The surface this nanobody covers on its target, an EthD domain-containing protein from a Gammaproteobacteria bacterium, runs from the end of a helix through a loop to a short helical turn. Charged side chains lie at either end, with nonpolar residues and exposed backbone between them.

Target sequence: MAKYLFLAFTNPRSAAQEDEFNQWYTQNHVVDVLNVPGFVSARRFRLAPAQFPLADQAHTLRYLALYEMETDDPAATLREVVARVGTADMQYINAFDMDTLQASLFEEIMPLVQAREVQRPPRT

Starting nanobody sequence: QVQLVESGGGLVQAGGSLRLSCAASGFTSPILAMAWYRQAPGKEREWVAAITVEDGDTKYADSVKGRFTISRDNAKNTVYLQMNSLKPEDTAVYYCYVFSRRFYWGQGTQVTVSA

This is the structural model for those sequences.
Amino acid sequence: MAKYLFLAFTNPRSAAQEDEFNQWYTQNHVVDVLNVPGFVSARRFRLAPAQFPLADQAHTLRYLALYEMETDDPAATLREVVARVGTADMQYINAFDMDTLQASLFEEIMPLVQAREVQRPPRT
Amino acid sequence: QVQLVESGGGLVQAGGSLRLSCAASGFTSPILAMAWYRQAPGKEREWVAAITVEDGDTKYADSVKGRFTISRDNAKNTVYLQMNSLKPEDTAVYYCYVFSRRFYWGQGTQVTVSA
């Protein structure tokens, strides 16, 4: 099976709902996505204060859900996510801002490499 | 502008049938899925059935499996709910729901099932 990252960049609908958004996302939504066949792991991230200093870069999406996905048919896997959206298997709350959601699927083109696995050049 | 127009509600005796329809128009983004929810008096809104646009996959709440059938007319962007073997507990306002770029809801149509 081929390996993918499915990245969901998100915001809470308002500052007042941010805690509710994070609690729901971590406790409920991640589980609902992982229940879709083909999803194998999940981690969540918040936009850090320190950023790479490229000019004119807007950072308007403050949260990232990162999912590892392994499937022979990624389009079918994503269609199952769509089929579950709003059903009993994947209910959304008002604190989630669907209008700003951006989601992308990236295909693995290099396997995981750990820093300790990189061989140093010999000394001359 | 987005519009969802629901119809087909009414009063029916237990064991009877109704067919709900919802016509969707004004969408500028692809419609991905269409669904029905319902809300009985004093209860939370609950999902009933859904259908995907691309491949026509259907899903049903356990309480309606085998009695309700969701279907879609691609040419008209219209979703239907065929409700058979109706029970008094099916009495609710039924809402059309569309997933596109965001969630869209209809105004609802009343279904009343008398004993």

Residues are numbered sequentially along each chain, not by an antibody convention. All structures and outcomes here come from computational prediction, and none is a measurement.

At the start, the binder's CDR2 faces target Arg79, Glu80 and Ala83. Framework Tyr37 hydrogen-bonds to the backbone of target Gly86, and framework Trp47 rests on target Thr87 and Ala88. CDR3 covers target Val85, Tyr92, Met98 and Asp99.

## Mutant R102N

R102N, in CDR3, improves the modelled interface. The binder's Arg102 lies against target Met98 and Asp99, forming a salt bridge with the latter. Asparagine keeps the Met98 contact and hydrogen-bonds to Asp99 instead. A compact, neutral side chain may suit this spot better than a long, flexible one. The mutant becomes the best design so far.

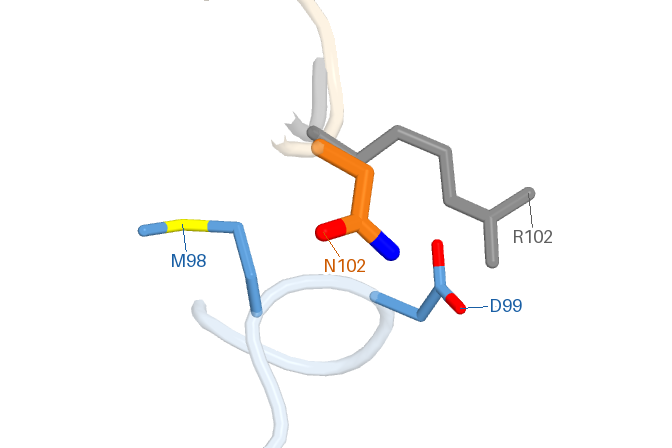
R102N beside target Met98 and Asp99, with the old side chain in gray, the new one in orange and target residues in blue. Each close-up shows one of several predicted models, with close polar atoms joined by dashes; the description keeps to bonds found in a majority of the models.

## Mutant F103V

F103V is predicted to be very damaging. The binder's Phe103, in CDR3, sits against a nonpolar patch made of target Val85, Tyr92 and Met98. With valine there, the model cannot place the binder with confidence. Valine is hydrophobic too, but is probably too short to span the patch. Phe103 stays.

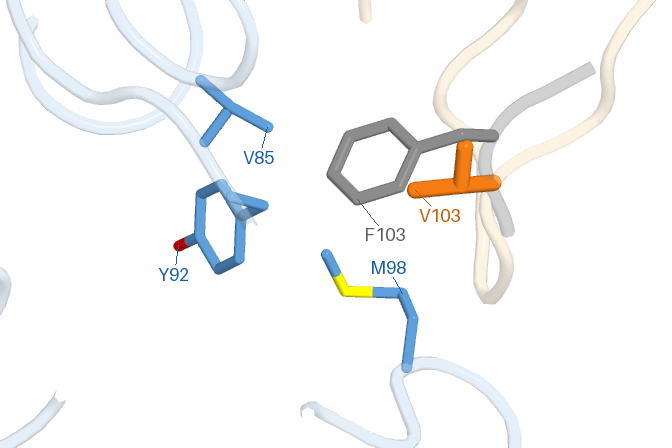
F103V with target Val85, Tyr92 and Met98.

## Mutant N102P

With N102P, the modelled interface deteriorates sharply. The binder's Asn102 touches target Met98 and hydrogen-bonds to Asp99, whereas the proline mutant has no dependable binding geometry. Proline restricts the backbone and lacks an amide hydrogen, so it may distort the CDR3 turn that positions the neighbouring residues.

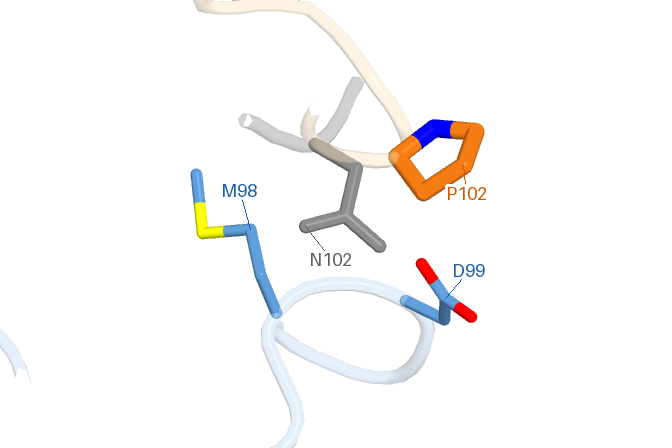
N102P next to target Met98 and Asp99.

## Mutant Y97F

Y97F brings a large predicted loss. In the best design so far, Tyr97 at the base of CDR3 rests on target Gly86. Removing only its hydroxyl leaves the placement of the binder uncertain. That hydroxyl makes no evident hydrogen bond to the target, so the contacts do not explain the result.

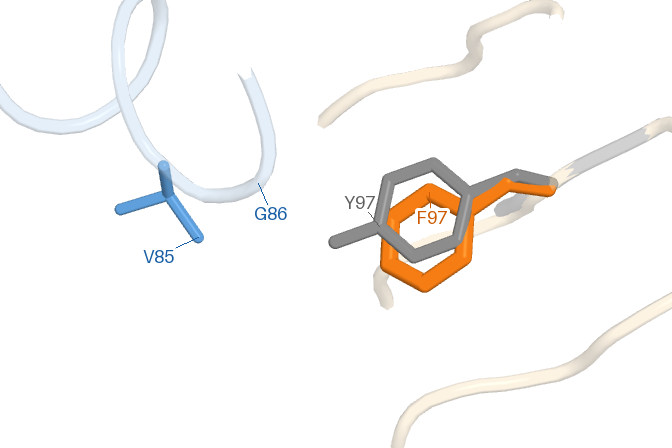
Y97F, laid onto the earlier design's pose, with target Val85 and Gly86.

## Mutant F103Y

The modelled interface deteriorates greatly with F103Y, and no reliable complex emerges. Tyrosine retains the ring that binder Phe103 presents to target Val85, Tyr92 and Met98, but adds a hydroxyl at its tip. The patch may lack either the room or a hydrogen-bonding partner for it. Aromatic character alone appears insufficient here.

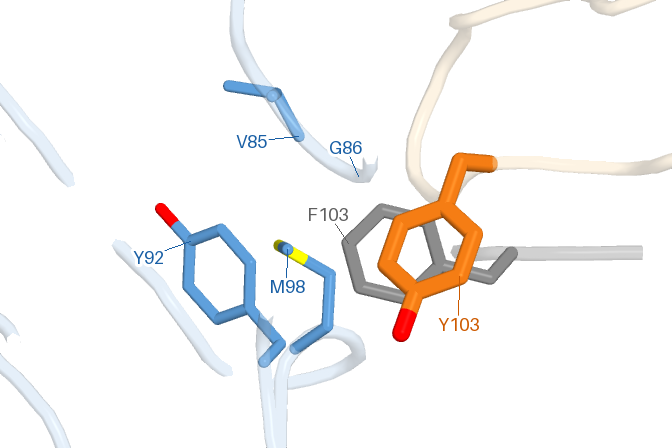
F103Y among target Val85, Gly86, Tyr92 and Met98.

## Mutant K59Y

K59Y, in CDR2, is predicted to be severely damaging. The binder's Lys59 forms a salt bridge with target Glu80 and lies across Ala83, although it also comes near the like-charged Arg84. The tyrosine mutant cannot be positioned reliably. The lost ion pair plausibly matters more than any relief from repulsion, and Lys59 is kept.

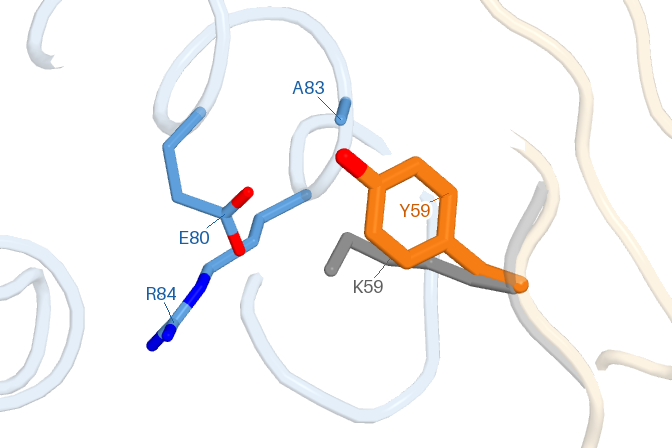
K59Y, superimposed on the earlier design's pose, with target Glu80, Ala83 and Arg84.

## Mutant T52A/D57Y

Together, T52A/D57Y make the modelled interface much worse. In CDR2, Thr52 touches target Ala83, and Asp57 sits near the similarly negative target Glu80. The pair trims the first side chain and swaps the second for a bulky neutral ring, leaving no trustworthy structure. Removing a charge repulsion is no guarantee of a gain, though neither substitution can be singled out as the cause.

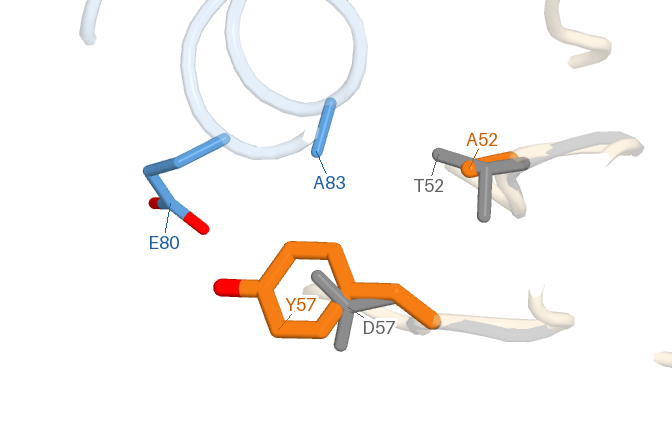
T52A/D57Y, laid onto the earlier design's pose, with target Glu80 and Ala83.

## Mutant N102Y

N102Y is also predicted to be highly damaging. Where the binder's Asn102 meets target Met98 and Asp99, tyrosine gives no well-defined arrangement. Length alone is an unlikely reason, since the starting arginine fits here. A broad, rigid ring may be harder to accommodate than a chain that can bend away.

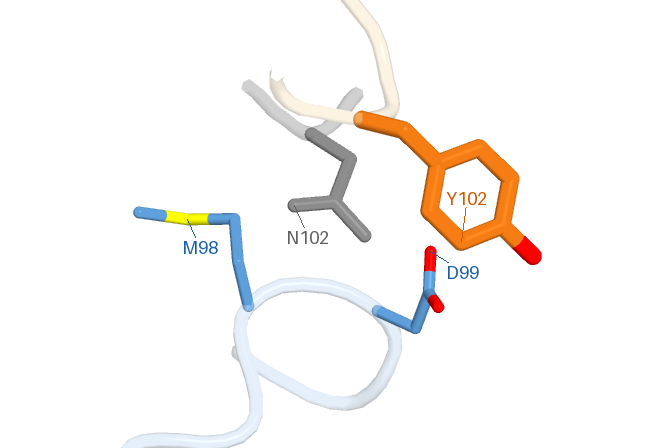
N102Y, superimposed on the earlier design's pose, beside target Met98 and Asp99.

## Mutant N102R/F103I

Under N102R/F103I, the modelled interface deteriorates drastically. Neither the contacts of binder residue 102 with target Met98 and Asp99 nor those of residue 103 with the nonpolar patch can be confidently modelled. Because arginine restores the original residue, this mutant differs from the starting design only by Ile103, which points to isoleucine as the main problem. Like valine, it branches close to the backbone and probably cannot stand in for a flat ring.

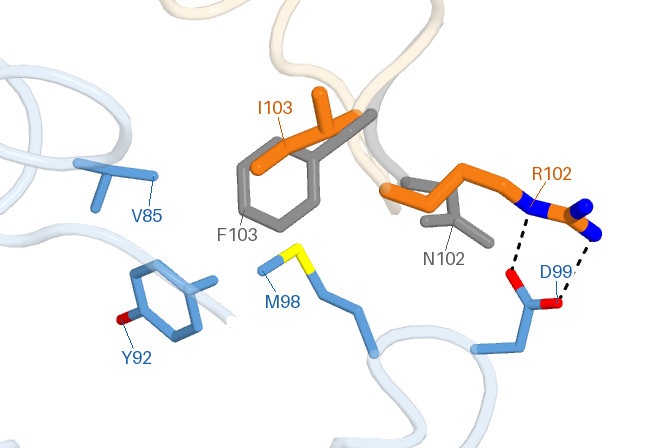
N102R/F103I with target Val85, Tyr92, Met98 and Asp99.

## Mutant L32H/K59D

L32H/K59D carries a heavy predicted penalty, with the binder's position left unresolved. Leu32, in CDR1, only grazes target Val82, while Lys59 pairs with target Glu80. Aspartate at 59 would turn that attraction into repulsion, which is a plausible cause, but the histidine may contribute as well.

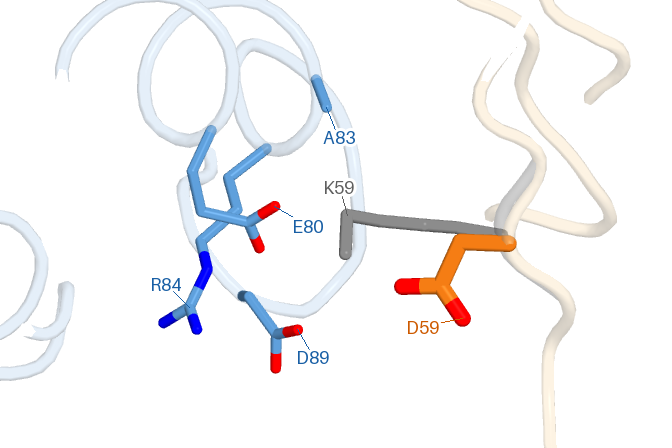
K59D, laid onto the earlier design's pose, with target Glu80, Ala83, Arg84 and Asp89.

## Mutant A33Q/D57E

A33Q/D57E is predicted to be advantageous. The binder's Ala33, in CDR1, scarcely reaches target Val82, but glutamine extends to hydrogen-bond with the backbone of Val82, Ala83 and Val85. The end of a helix exposes backbone groups that an amide is well suited to satisfy. Binder Glu57, like the aspartate before it, remains near the negative target Glu80.

Some contacts are given up: binder Thr52 and Tyr97 no longer press on target Ala83 and Gly86, respectively, and binder Arg101 loses its bond to the Met98 backbone. The new bonds suggest that Gln33 drives the gain, but neither substitution is tested alone. Both are carried forward in the best design so far.

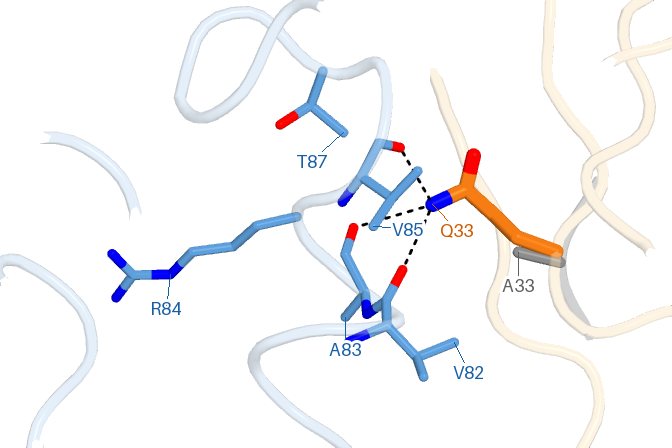
A33Q with target Val82, Ala83, Arg84, Val85 and Thr87.

## Mutant Y97W

The modelled interface improves with Y97W. By now the binder's Tyr97 only brushes target Val85 and Gly86, and the larger tryptophan settles against both. Glycine has no side chain, so it leaves a flat stretch of backbone that a ring can cover. Binder Asn102 also comes to rest against target Asp99, so the benefit may not be purely local. Trp97 joins the best design so far.

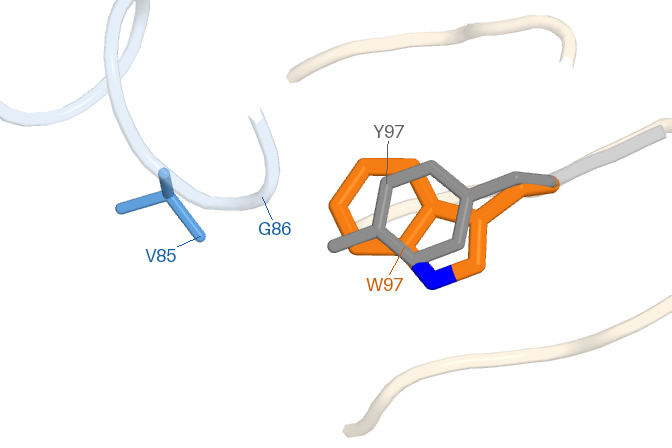
Y97W against target Val85 and Gly86.

## Mutant K59F

K59F is strongly damaging in the prediction, which yields no credible pose. Phenylalanine could in principle cover target Ala83, as the binder's lysine does, but has no charge to offer Glu80. Its resemblance to the tyrosine result suggests that a ring is a poor fit between the target's charged Glu80 and Arg84.

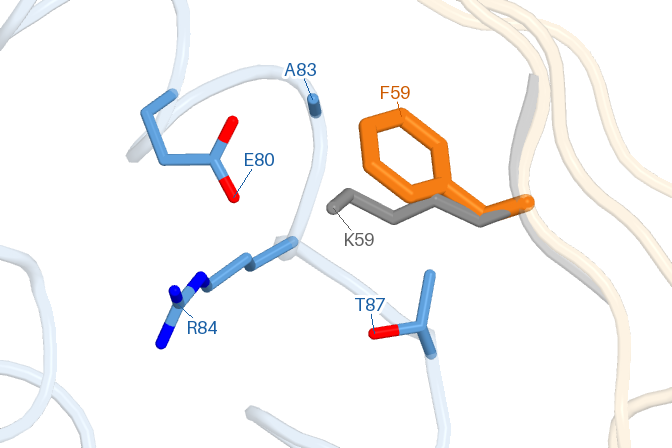
K59F, superimposed on the earlier design's pose, with target Glu80, Ala83, Arg84 and Thr87.

## Mutant F99L

With F99L, the modelled interface deteriorates steeply. The binder's Phe99, in CDR3, contacts target Val82, Val85 and Met98, linking the helix end to the helical turn. The leucine mutant has no settled position on the target. Its smaller, nonplanar side chain presumably fills this hydrophobic space too poorly.

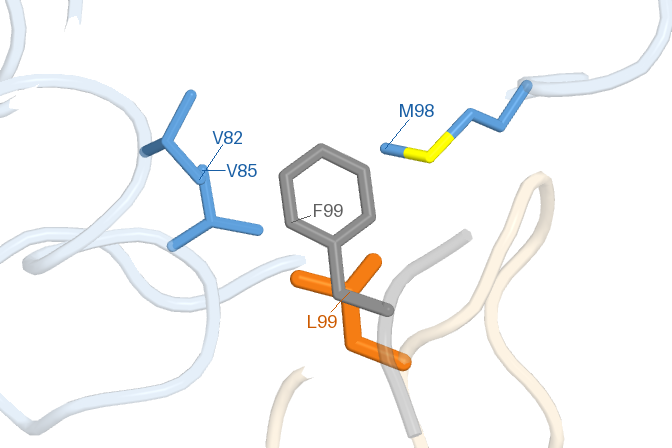
F99L with target Val82, Val85 and Met98.

## Mutant R101K

R101K is predicted to be damaging, though less so than F99L. The binder's Arg101, in CDR3, hydrogen-bonds to the backbone of target Asp99 and Leu101. Lysine keeps the bond to Asp99 but loses that to Leu101. Since the charge is unchanged, the likely difference is arginine's broad guanidinium group, which can bridge separate backbone carbonyls. Arg101 stays.

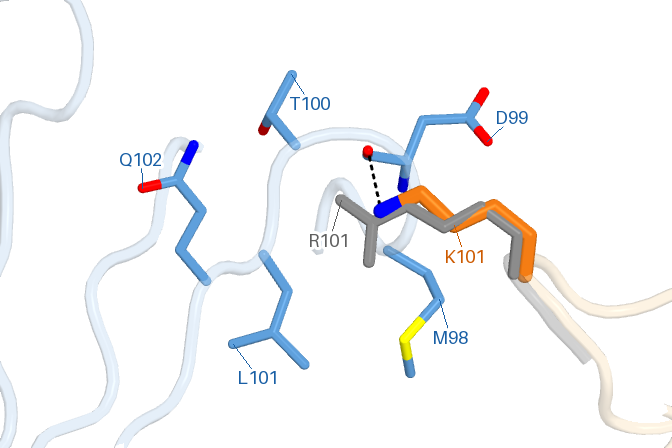
R101K alongside target Met98, Asp99, Thr100, Leu101 and Gln102.

## Mutant W97H

W97H is predicted to be tolerated, leaving the interface about as good as before. The binder's Trp97 covers target Val85 and Gly86, while histidine makes no consistent contact with the target. That packing therefore seems dispensable, and the contacts do not explain the pattern at this position. Tyrosine, tryptophan and histidine all carry a polar group that phenylalanine lacks, but phenylalanine was tried in an earlier background. Trp97 is retained.

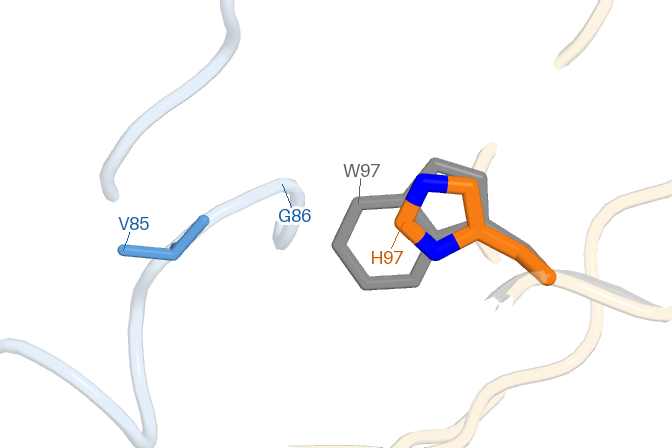
W97H near target Val85 and Gly86.

## Mutant F99W

F99W leaves the modelled interface essentially unchanged in quality. Tryptophan meets the same target residues as the binder's phenylalanine: Val82, Val85 and Met98. Elsewhere, binder Glu54 loses its salt bridge with target Arg79. Set beside the leucine result, this suggests that position 99 needs an aromatic ring and has room for a larger one. With no gain, Phe99 remains.

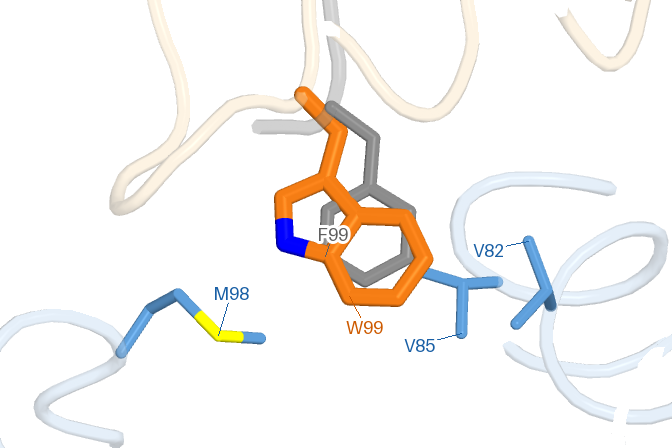
F99W against target Val82, Val85 and Met98.

## Mutant N102G

The prediction is neutral for N102G. Glycine gives up the binder's side-chain hydrogen bond to target Asp99 and only skims Met98 and Asp99. Binder Arg101 trades its bond to the Asp99 backbone for packing against that residue, and binder Trp47 gains contact with target Gly86. The asparagine's bond thus appears inessential. Since glycine and asparagine both adapt well to tight turns, loop shape may be what counts here. Asn102 is kept.

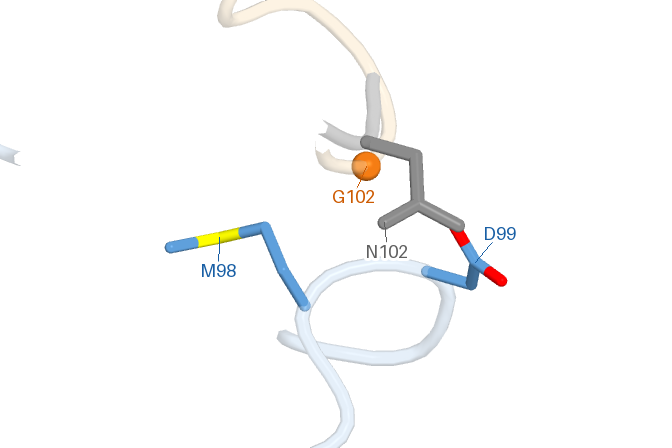
N102G beside target Met98 and Asp99.

## Mutant E54Q/K59H

E54Q/K59H causes a major deterioration of the modelled interface, and the binder's placement becomes unreliable. In CDR2, Glu54 lies against target Arg79 and forms a salt bridge with it, while Lys59 pairs with target Glu80. Glutamine and a mostly neutral histidine would forfeit both pairings. The result agrees with the other replacements of Lys59, but the share due to each substitution is unknown.

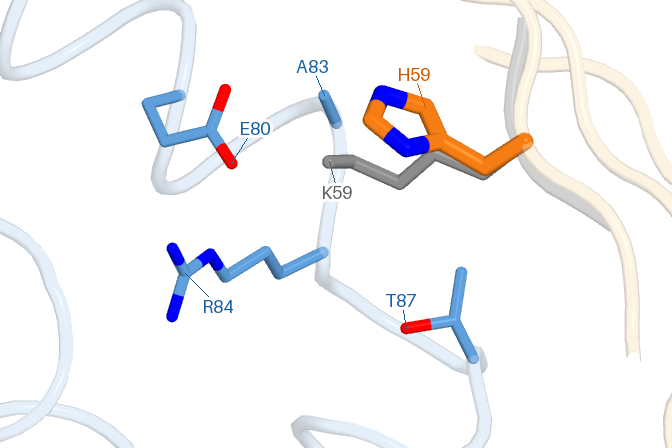
K59H, laid onto the earlier design's pose, with target Glu80, Ala83, Arg84 and Thr87.

## The final design

The best design overall carries A33Q/D57E/Y97W/R102N. Its modelled interface is far better than the starting one and is predicted with confidence.

Final nanobody sequence: QVQLVESGGGLVQAGGSLRLSCAASGFTSPILQMAWYRQAPGKEREWVAAITVEDGETKYADSVKGRFTISRDNAKNTVYLQMNSLKPEDTAVYYCWVFSRNFYWGQGTQVTVSA

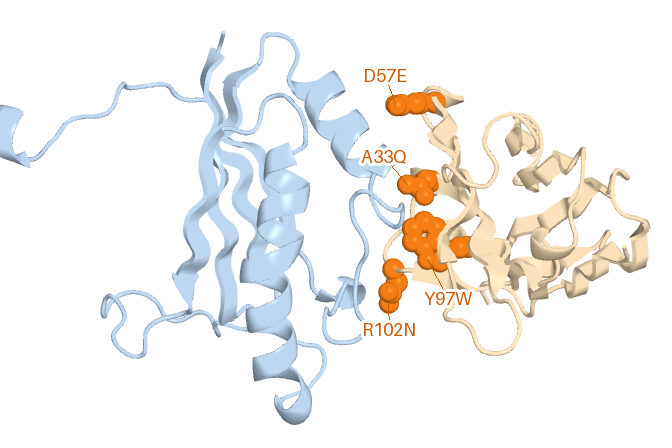
The whole final complex, with the target in pale blue, the binder in pale orange and the side chains that differ from the start as orange spheres.

## What this target wants from a binder

The predictions favor aromatic cover for the nonpolar patch around target Val82, Val85, Tyr92 and Met98. Binder position 103 does best with phenylalanine, and position 99 accepts phenylalanine or tryptophan. The aliphatic replacements tried at these positions fare badly, as does tyrosine at 103.

Around this patch, they favor side chains that hydrogen-bond to exposed target backbone: arginine rather than lysine at 101, and glutamine at 33, although the latter was tested only together with Glu57. Framework Tyr37 and Trp47 keep their contacts with the target loop from Gly86 to Ala88, but were never varied.

On the target's helix, the modelled interface relies on complementary charges. Lys59 facing target Glu80 is worth preserving, since every mutant that replaces it is predicted to be much worse, and binder Glu54 and Asp55 pair with target Arg79.

Positions 97 and 102 allow more freedom. The predictions favor tryptophan or histidine at 97 and asparagine or glycine at 102, and argue against phenylalanine at the former and proline or tyrosine at the latter.